# Fitting a minibinder to a bacterial THUMP domain protein

How can a small protein match a surface where charged side chains lie beside exposed hydrophobic ones? This site on a bacterial THUMP domain-containing protein combines arginine-rich strands, a helix with both acidic and nonpolar residues, and a loop bearing a phenylalanine. Covering such a surface displaces water, so buried charges generally need new partners.

Target sequence: MLQWNAIVCVHEHGWRTAFEKLGDYGILTKTSFLNVLFMKAEDMQMLLNRLRKDMEDDPASWSFLSRLIPVTNTFTFQSPEEFEKRAKEVVLNWVPKMAGCSFHVRMRRRGFKGKLSSQDEEGFLDGFLLEALEKTGKPGHISFDDPDAIIAVETVGSWAGLSLWNREDLHRYPFIRLD

Starting binder, 63 residues: SLLKKYMSPEEAVQYLKDKLEYYEKRFGTADDDDDRDVLLSTAKILEKYESGDKSVIENFLNS

In silico complex, binder last:
């Protein structure tokens, strides 16, 4: 079974450099989508801290890298309905951390064109989270600009990966790039 | 959608404006082939609203 905990996006022709430069950080796997790789890191926190330092020390050598997005939950899906069911289960676990927060679900979709829509699924999960937070008595609100929390959703074919980020972590690790 | 249940018409207009700005910023960062269509359709709704056609907001809220 394929195991991954990050999406690596590279600029045009950058996938070979990604294997060379990131191969010591974790295991990279090509996808059927140009410039998108799966990555498995044994210790994500150590990877993030090491990458931040290495990019500060020699930014030019990392210019191939567009973004690296860790995920904490992965699943497969074969339909928008299955995606929605499984994604709800994941984000529900984060509701206690989001009490009273501004937030935005940000999805990048690869595959399922015409069947799965980033804007529809962003709206679905944003709406689900609004209702769940309201039920806790500490409602949140949606903010596109500078939210307290971002729910990152990355799909690659029939795979989904999700993660939750606060403002501090996104400032600390600018290569995550969710905008 | 649950999202739209929480919106007045005025809030929907602001939501669409904020969404347009967000999609303008993300357009061309290249991983989601829906982004152009989302950008264009959102802009179209707002253009019609600004020209006086308020029914586009009711349609959005009911979709």
């Amino acid at each position: 079974m394929l195991q991954w905990n990050a999406i690596v996006c590279v600029h045009e022709h950058g996938w070979r450099t990604a294997f060379e430069k990131l191969g010591d950080y974790g295991i990279l796997t090509k996808t059927s989508f140009l410039n998108v790789l799966f990555m498995k890191a044994e210790d994500m926190q150590m990877l993030l801290n090491r990458l931040r330092k290495d990019m500060e020390d020699d930014p030019a050598s990392w210019s191939f890298l567009s973004r690296l997005i860790p995920v904490t939950n992965t699943f497969t899906f074969q339909s928008p309905e299955e995606f929605e069911k499984r994604a709800k289960e994941v984000v529900l676990n984060w509701v206690p951390k989001m009490a009273g927060c501004s937030f935005h679900v940000r999805m990048r979709r690869r595959g399922f064109k015409g069947k799965l829509s980033s804007q529809d699924e962003e709206g679905f999960l944003d709406g689900f989270l609004l209702e769940a937070l309201e039920k806790t008595g500490k409602p949140g609100h949606i903010s596109f600009d500078d939210p307290d929390a971002i729910i990152a959703v990355e799909t690659v074919g029939s795979w989904a990966g999700l993660s939750l980020w606060n403002r501090e972590d996104l400032h600390r690790y600018p290569f995550i790039r969710l905008d | 959608s649950l999202l739209k249940k929480y919106m007045s018409p005025e809030e929907a207009v602001q939501y669409l404006k904020d969404k347009l700005e967000y999609y303008e910023k993300r357009f061309g960062t290249a991983d989601d082939d829906d982004d152009r269509d989302v950008l264009l359709s959102t802009a179209k709704i707002l253009e019609k609203y600004e020209s006086g056609d308020k029914s586009v907001i009711e349609n959005f809220l009911n979709s």

All structures here are computed, and every verdict on binding comes from a calculated interface score rather than an experiment. Each round modifies the running best, initially the starting binder. Substitutions always refer to the binder.

## Helices 1 and 3 and the acidic loop

What do D34Q and D37N, both in helix 3, do to the design? Predicted affinity is far lower. Binder D34 forms salt bridges with target R109 and K113, whereas neutral Q34 rests against target G114 and S117, and the pose shifts. Position 37 has no stable contact in either form, so the change at 34 is the likelier cause.

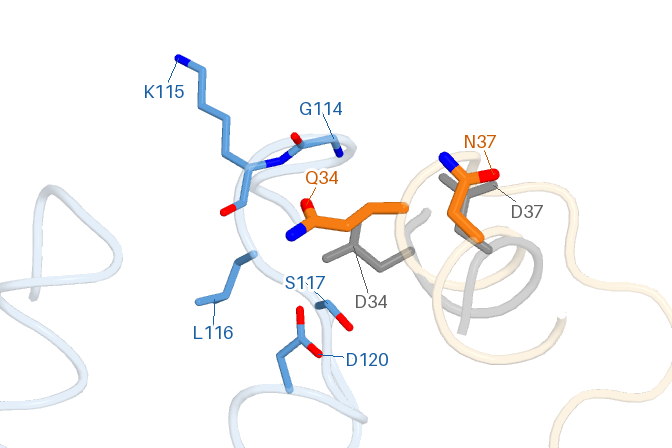
D34Q and D37N near target G114 and S117, with the old binder overlaid on the new pose, old side chains gray, new ones orange and target residues blue. Throughout, dashed lines are the polar contacts of just the one model drawn; the text goes by what most predictions agree on, which may be fewer bonds.

How do L2Y and L3F in helix 1 fare with D32M in the loop before helix 3? The variant is far inferior by the score. The new rings reach further over the target, Y2 adding F124 and F128, and F3 moving from G123 to G127, L130 and I142. However, M32 lies against target R108 without the aspartate's hydrogen bonds to S118 and the R109 backbone. That polar loss may outweigh the added packing.

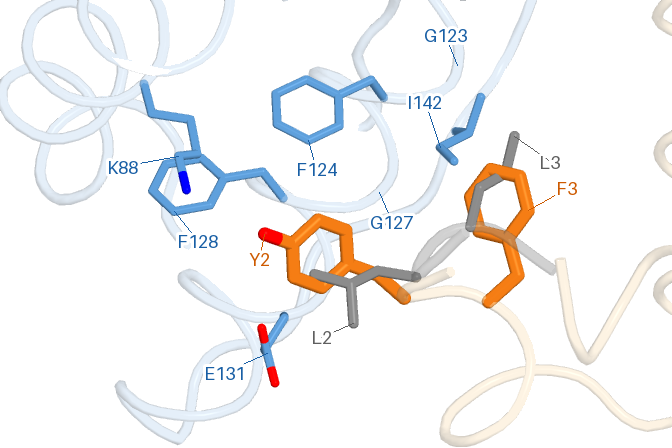
L2Y and L3F beside target F124, G127, F128 and I142.

What follows from Y6L in helix 1 plus D33S and D34E in helix 3? Predicted affinity is much lower. L6 adds packing against target G127 and L130, but S33 gives up the salt bridges to target R109 and K113. The longer E34 still pairs with R109 and hydrogen-bonds to target S117 and S118, while binder D31 loses target R110. Disruption of this charged network is a plausible cause.

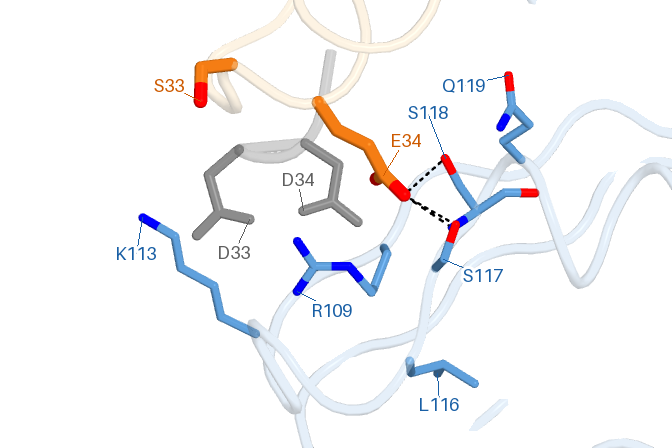
D33S and D34E with target R109, K113, S117 and S118.

## Helix 2 and its neighbours

Does adding a carbon at each of two sites, D18E in helix 2 and V38I in helix 3, matter? The pair is inferior by the score. Position 18 still meets target F144 and position 38 still meets target Q119, so the contacts do not explain the decline.

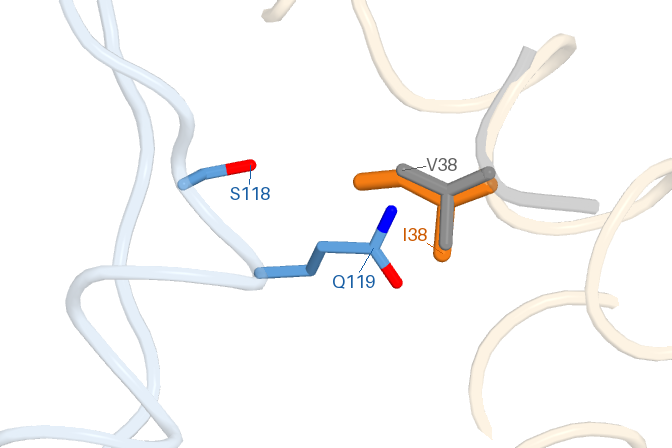
V38I next to target S118 and Q119.

What about E10A in helix 2 and T29S in the following loop? Predicted affinity is far lower. Position 10 has no lasting contact either way, and T29 only grazes target R67, R108 and R177. Nearby, binder D31 stops packing against target R110, and binder D32 loses its bond to the target's R109 backbone. An indirect effect on loop shape is possible, but the cause is unclear.

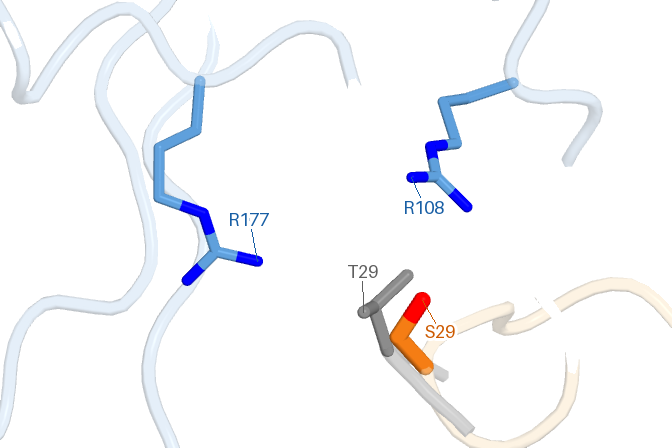
T29S with target R108 and R177.

How does the binder respond to Y6D, Y23Q and D37N, spread over helices 1 to 3? It is far inferior by the score, and the model cannot place it reliably. Previously, Y6 lay against target E131 and Y23 hydrogen-bonded to target E122. Removing the rings may matter, but the new contacts cannot be read.

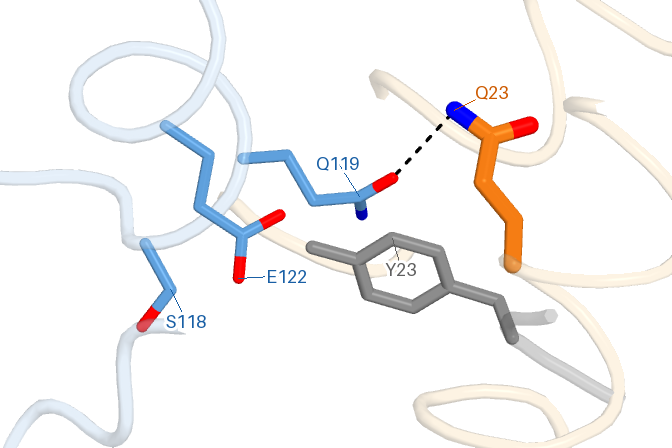
Y23Q with target S118, Q119 and E122.

What happens when Y15F and Y22F remove hydroxyl groups from helix 2? Predicted affinity is lower, so the starting binder remains the running best. F15 keeps target F144 and adds I142, while F22 keeps target H104, R106 and F144. Since the ring packing survives, the cost may lie elsewhere, such as the lost hydrogen bond from binder K19 to target Q119.

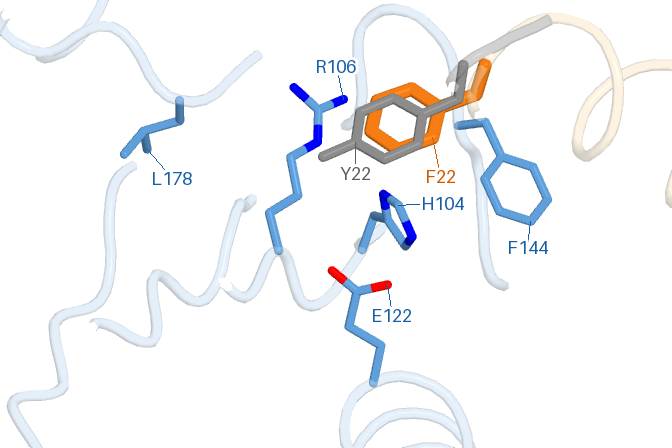
Y22F among target H104, R106 and F144.

## The loops and the face of the target helix

What comes of M7F, just after helix 1, and S63I at the C-terminus? This design is superior by the score and becomes the running best. Neither old residue holds a steady contact, whereas F7 meets target I142 and I63 meets target D120. The pose shifts, with binder K5 and Y6 reaching target E134, binder Y15 bonding to target D126, and binder R26 leaving target E122. Added nonpolar surface may favor this arrangement, though neither substitution is tested alone.

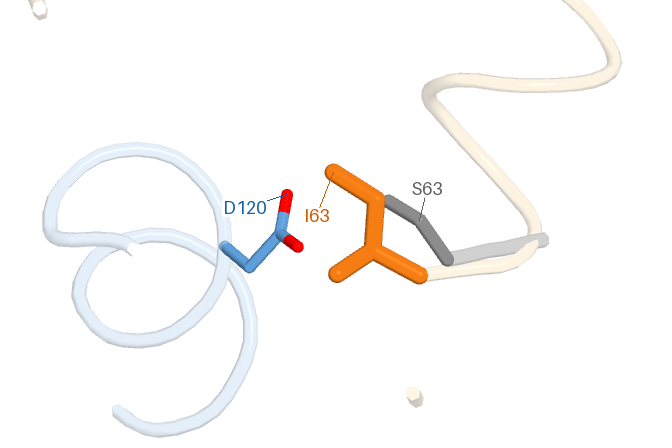
S63I beside target D120, with the old binder overlaid on the new pose.

Where do D31E in the acidic loop, D34N in helix 3 and terminal I63L lead? Predicted affinity is lower. E31 keeps target R110 but loses the aspartate's contacts with target C9, V36 and R67. N34 retains hydrogen bonds but forfeits the salt bridge to target R109, and L63 still touches target D120. A poorer fit of the longer acid at 31 is one reasonable reading.

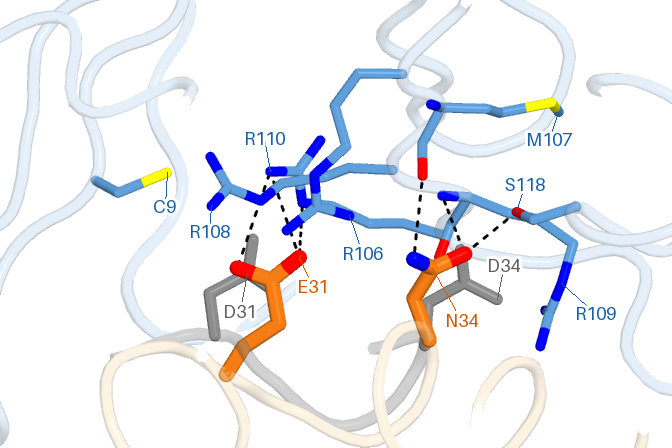
D31E and D34N near target C9, R109, R110 and S118.

How does helix 1 take K5R and Y6M? The result is inferior by the score. K5 pairs with target E131 and E134, but R5 pairs only with E131. M6 preserves the packing against target L130, E131 and E134 without tyrosine's hydrogen bond to E134. Losing these polar links may account for the drop.

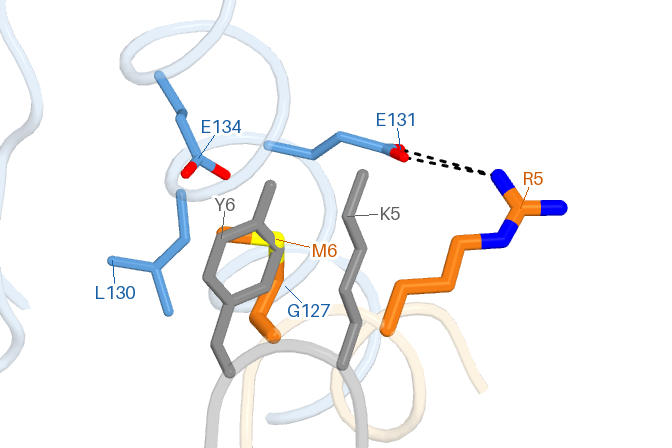
K5R and Y6M facing target L130, E131 and E134.

And if Y6M comes with L2Y in helix 1 and R26Q in helix 2? Predicted affinity is higher, and all three substitutions enter the running best. L2 touches target G127 and E131, while Y2 also covers target K88, F124 and F128 and hydrogen-bonds to K88. Glycine has no side chain, which probably leaves room for the ring. M6 again packs without a hydrogen bond, and Q26 stays against target D179 without arginine's salt bridge. L2Y and Y6M each appeared in an inferior variant, so their value seems to depend on the accompanying changes.

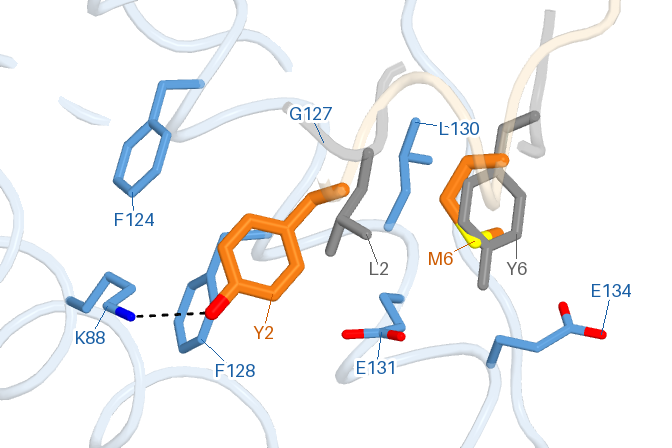
L2Y and Y6M along target K88, F124, G127, F128 and L130.

## Polar and aromatic contacts across the site

What is the effect of D34N in helix 3 with S55A in helix 4? The design is about level by the score, and the running best stays. N34 loses the salt bridge to target R109, keeps hydrogen bonds to S118 and the R109 backbone, and adds one to the target's M107 backbone, which may compensate. Position 55 has no regular partner before or after.

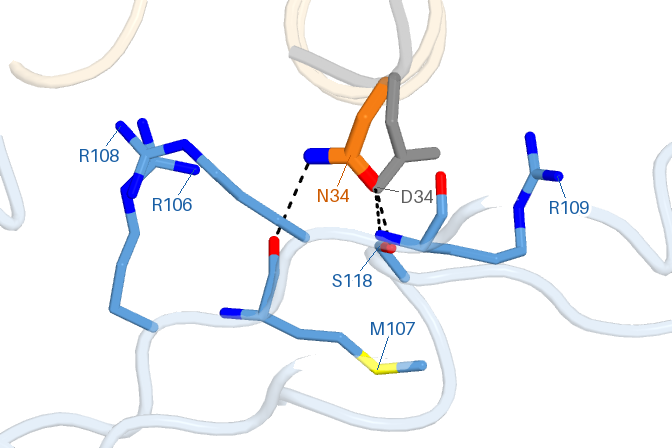
D34N among target M107, R108, R109 and S118.

How do M6F in helix 1 and I63F at the C-terminus compare? Predicted affinity is lower. F6 meets the same target residues as methionine, while F63 keeps target D120 and trades G123 for E121 and F124. Binder F7 loses target L130, and binder Y22 loses its hydrogen bond to target R106. The rigid rings may displace other parts of the interface.

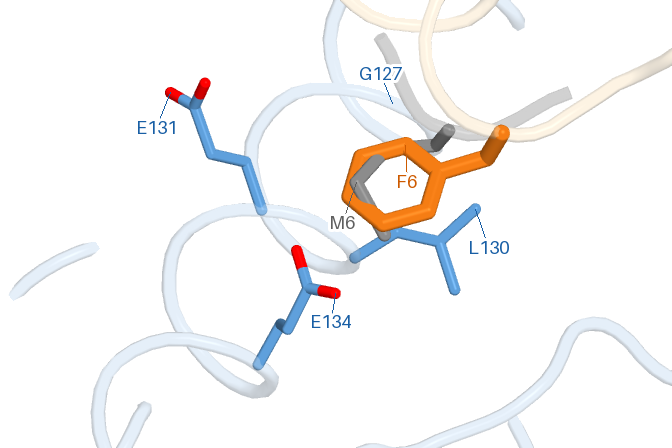
M6F against target L130, E131 and E134.

What do Y22F in helix 2 and D35E in helix 3 change? Predicted affinity is essentially unchanged, and neither is kept. F22 still lies on target H104, R106 and F144, but loses the D179 contact and the hydrogen bond to R106. E35 preserves the salt bridges to target R106 and R108 and adds packing against R106, so gains and losses may cancel.

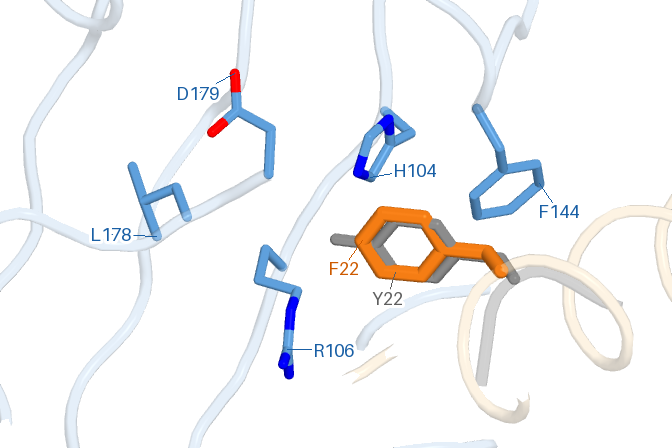
Y22F with target H104, R106, F144 and D179.

How does helix 3 respond to D34N with D37E? The variant is comparable by the score, and the running best is retained. N34 again exchanges its salt bridge for a bond to the target's M107 backbone. D37 pairs with target R109 and K113, and E37 only with R109, suggesting that the K113 link is dispensable in this pose.

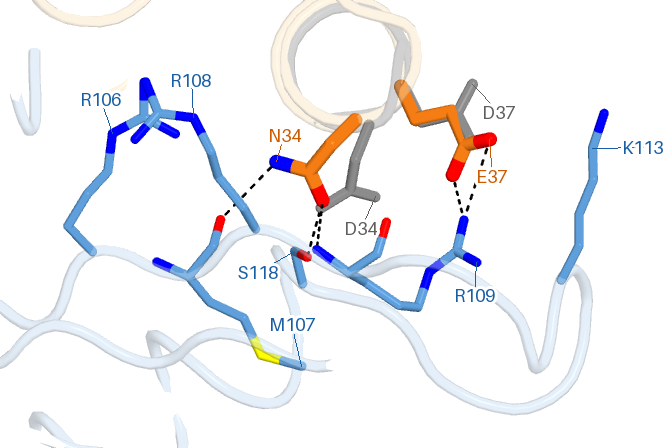
D34N and D37E near target M107, R109, K113 and S118.

## The whole interface

The best design overall carries L2Y, Y6M, M7F, R26Q and S63I, and its predicted affinity is far higher than that of the start.

Final binder: SYLKKMFSPEEAVQYLKDKLEYYEKQFGTADDDDDRDVLLSTAKILEKYESGDKSVIENFLNI

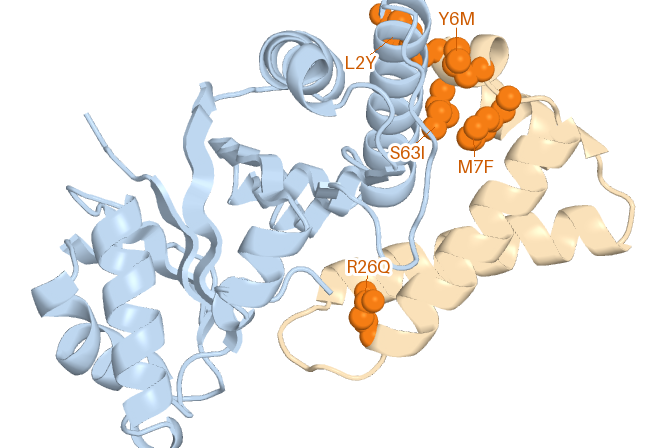
The final complex, with the target pale blue, the binder pale orange and side chains that differ from the start as orange spheres.

Along the target helix, the predictions favor broad packing: tyrosine at binder position 2 over target G127, methionine at 6 and phenylalanine at 7 against target L130, and isoleucine at 63 by target D120. These choices are supported as combinations. In the centre, binder rings at 15 and 22 cover target F144, while binder K19 and Y23 supply polar partners for target E122.

Facing the target's basic R67, R106, R108, R109 and K113, the predictions favor acidic binder residues at 32, 34, 35 and 37. In the final pose, asparagine is tolerated at 34 and glutamate at 35 or 37.

The changes to avoid, each seen only alongside others, are longer side chains at 31 or 34, loss of the acid at 32 or 33, and phenylalanine at both 6 and 63. The predictions also favor keeping binder E10 and T29, even though they have little direct contact with the target.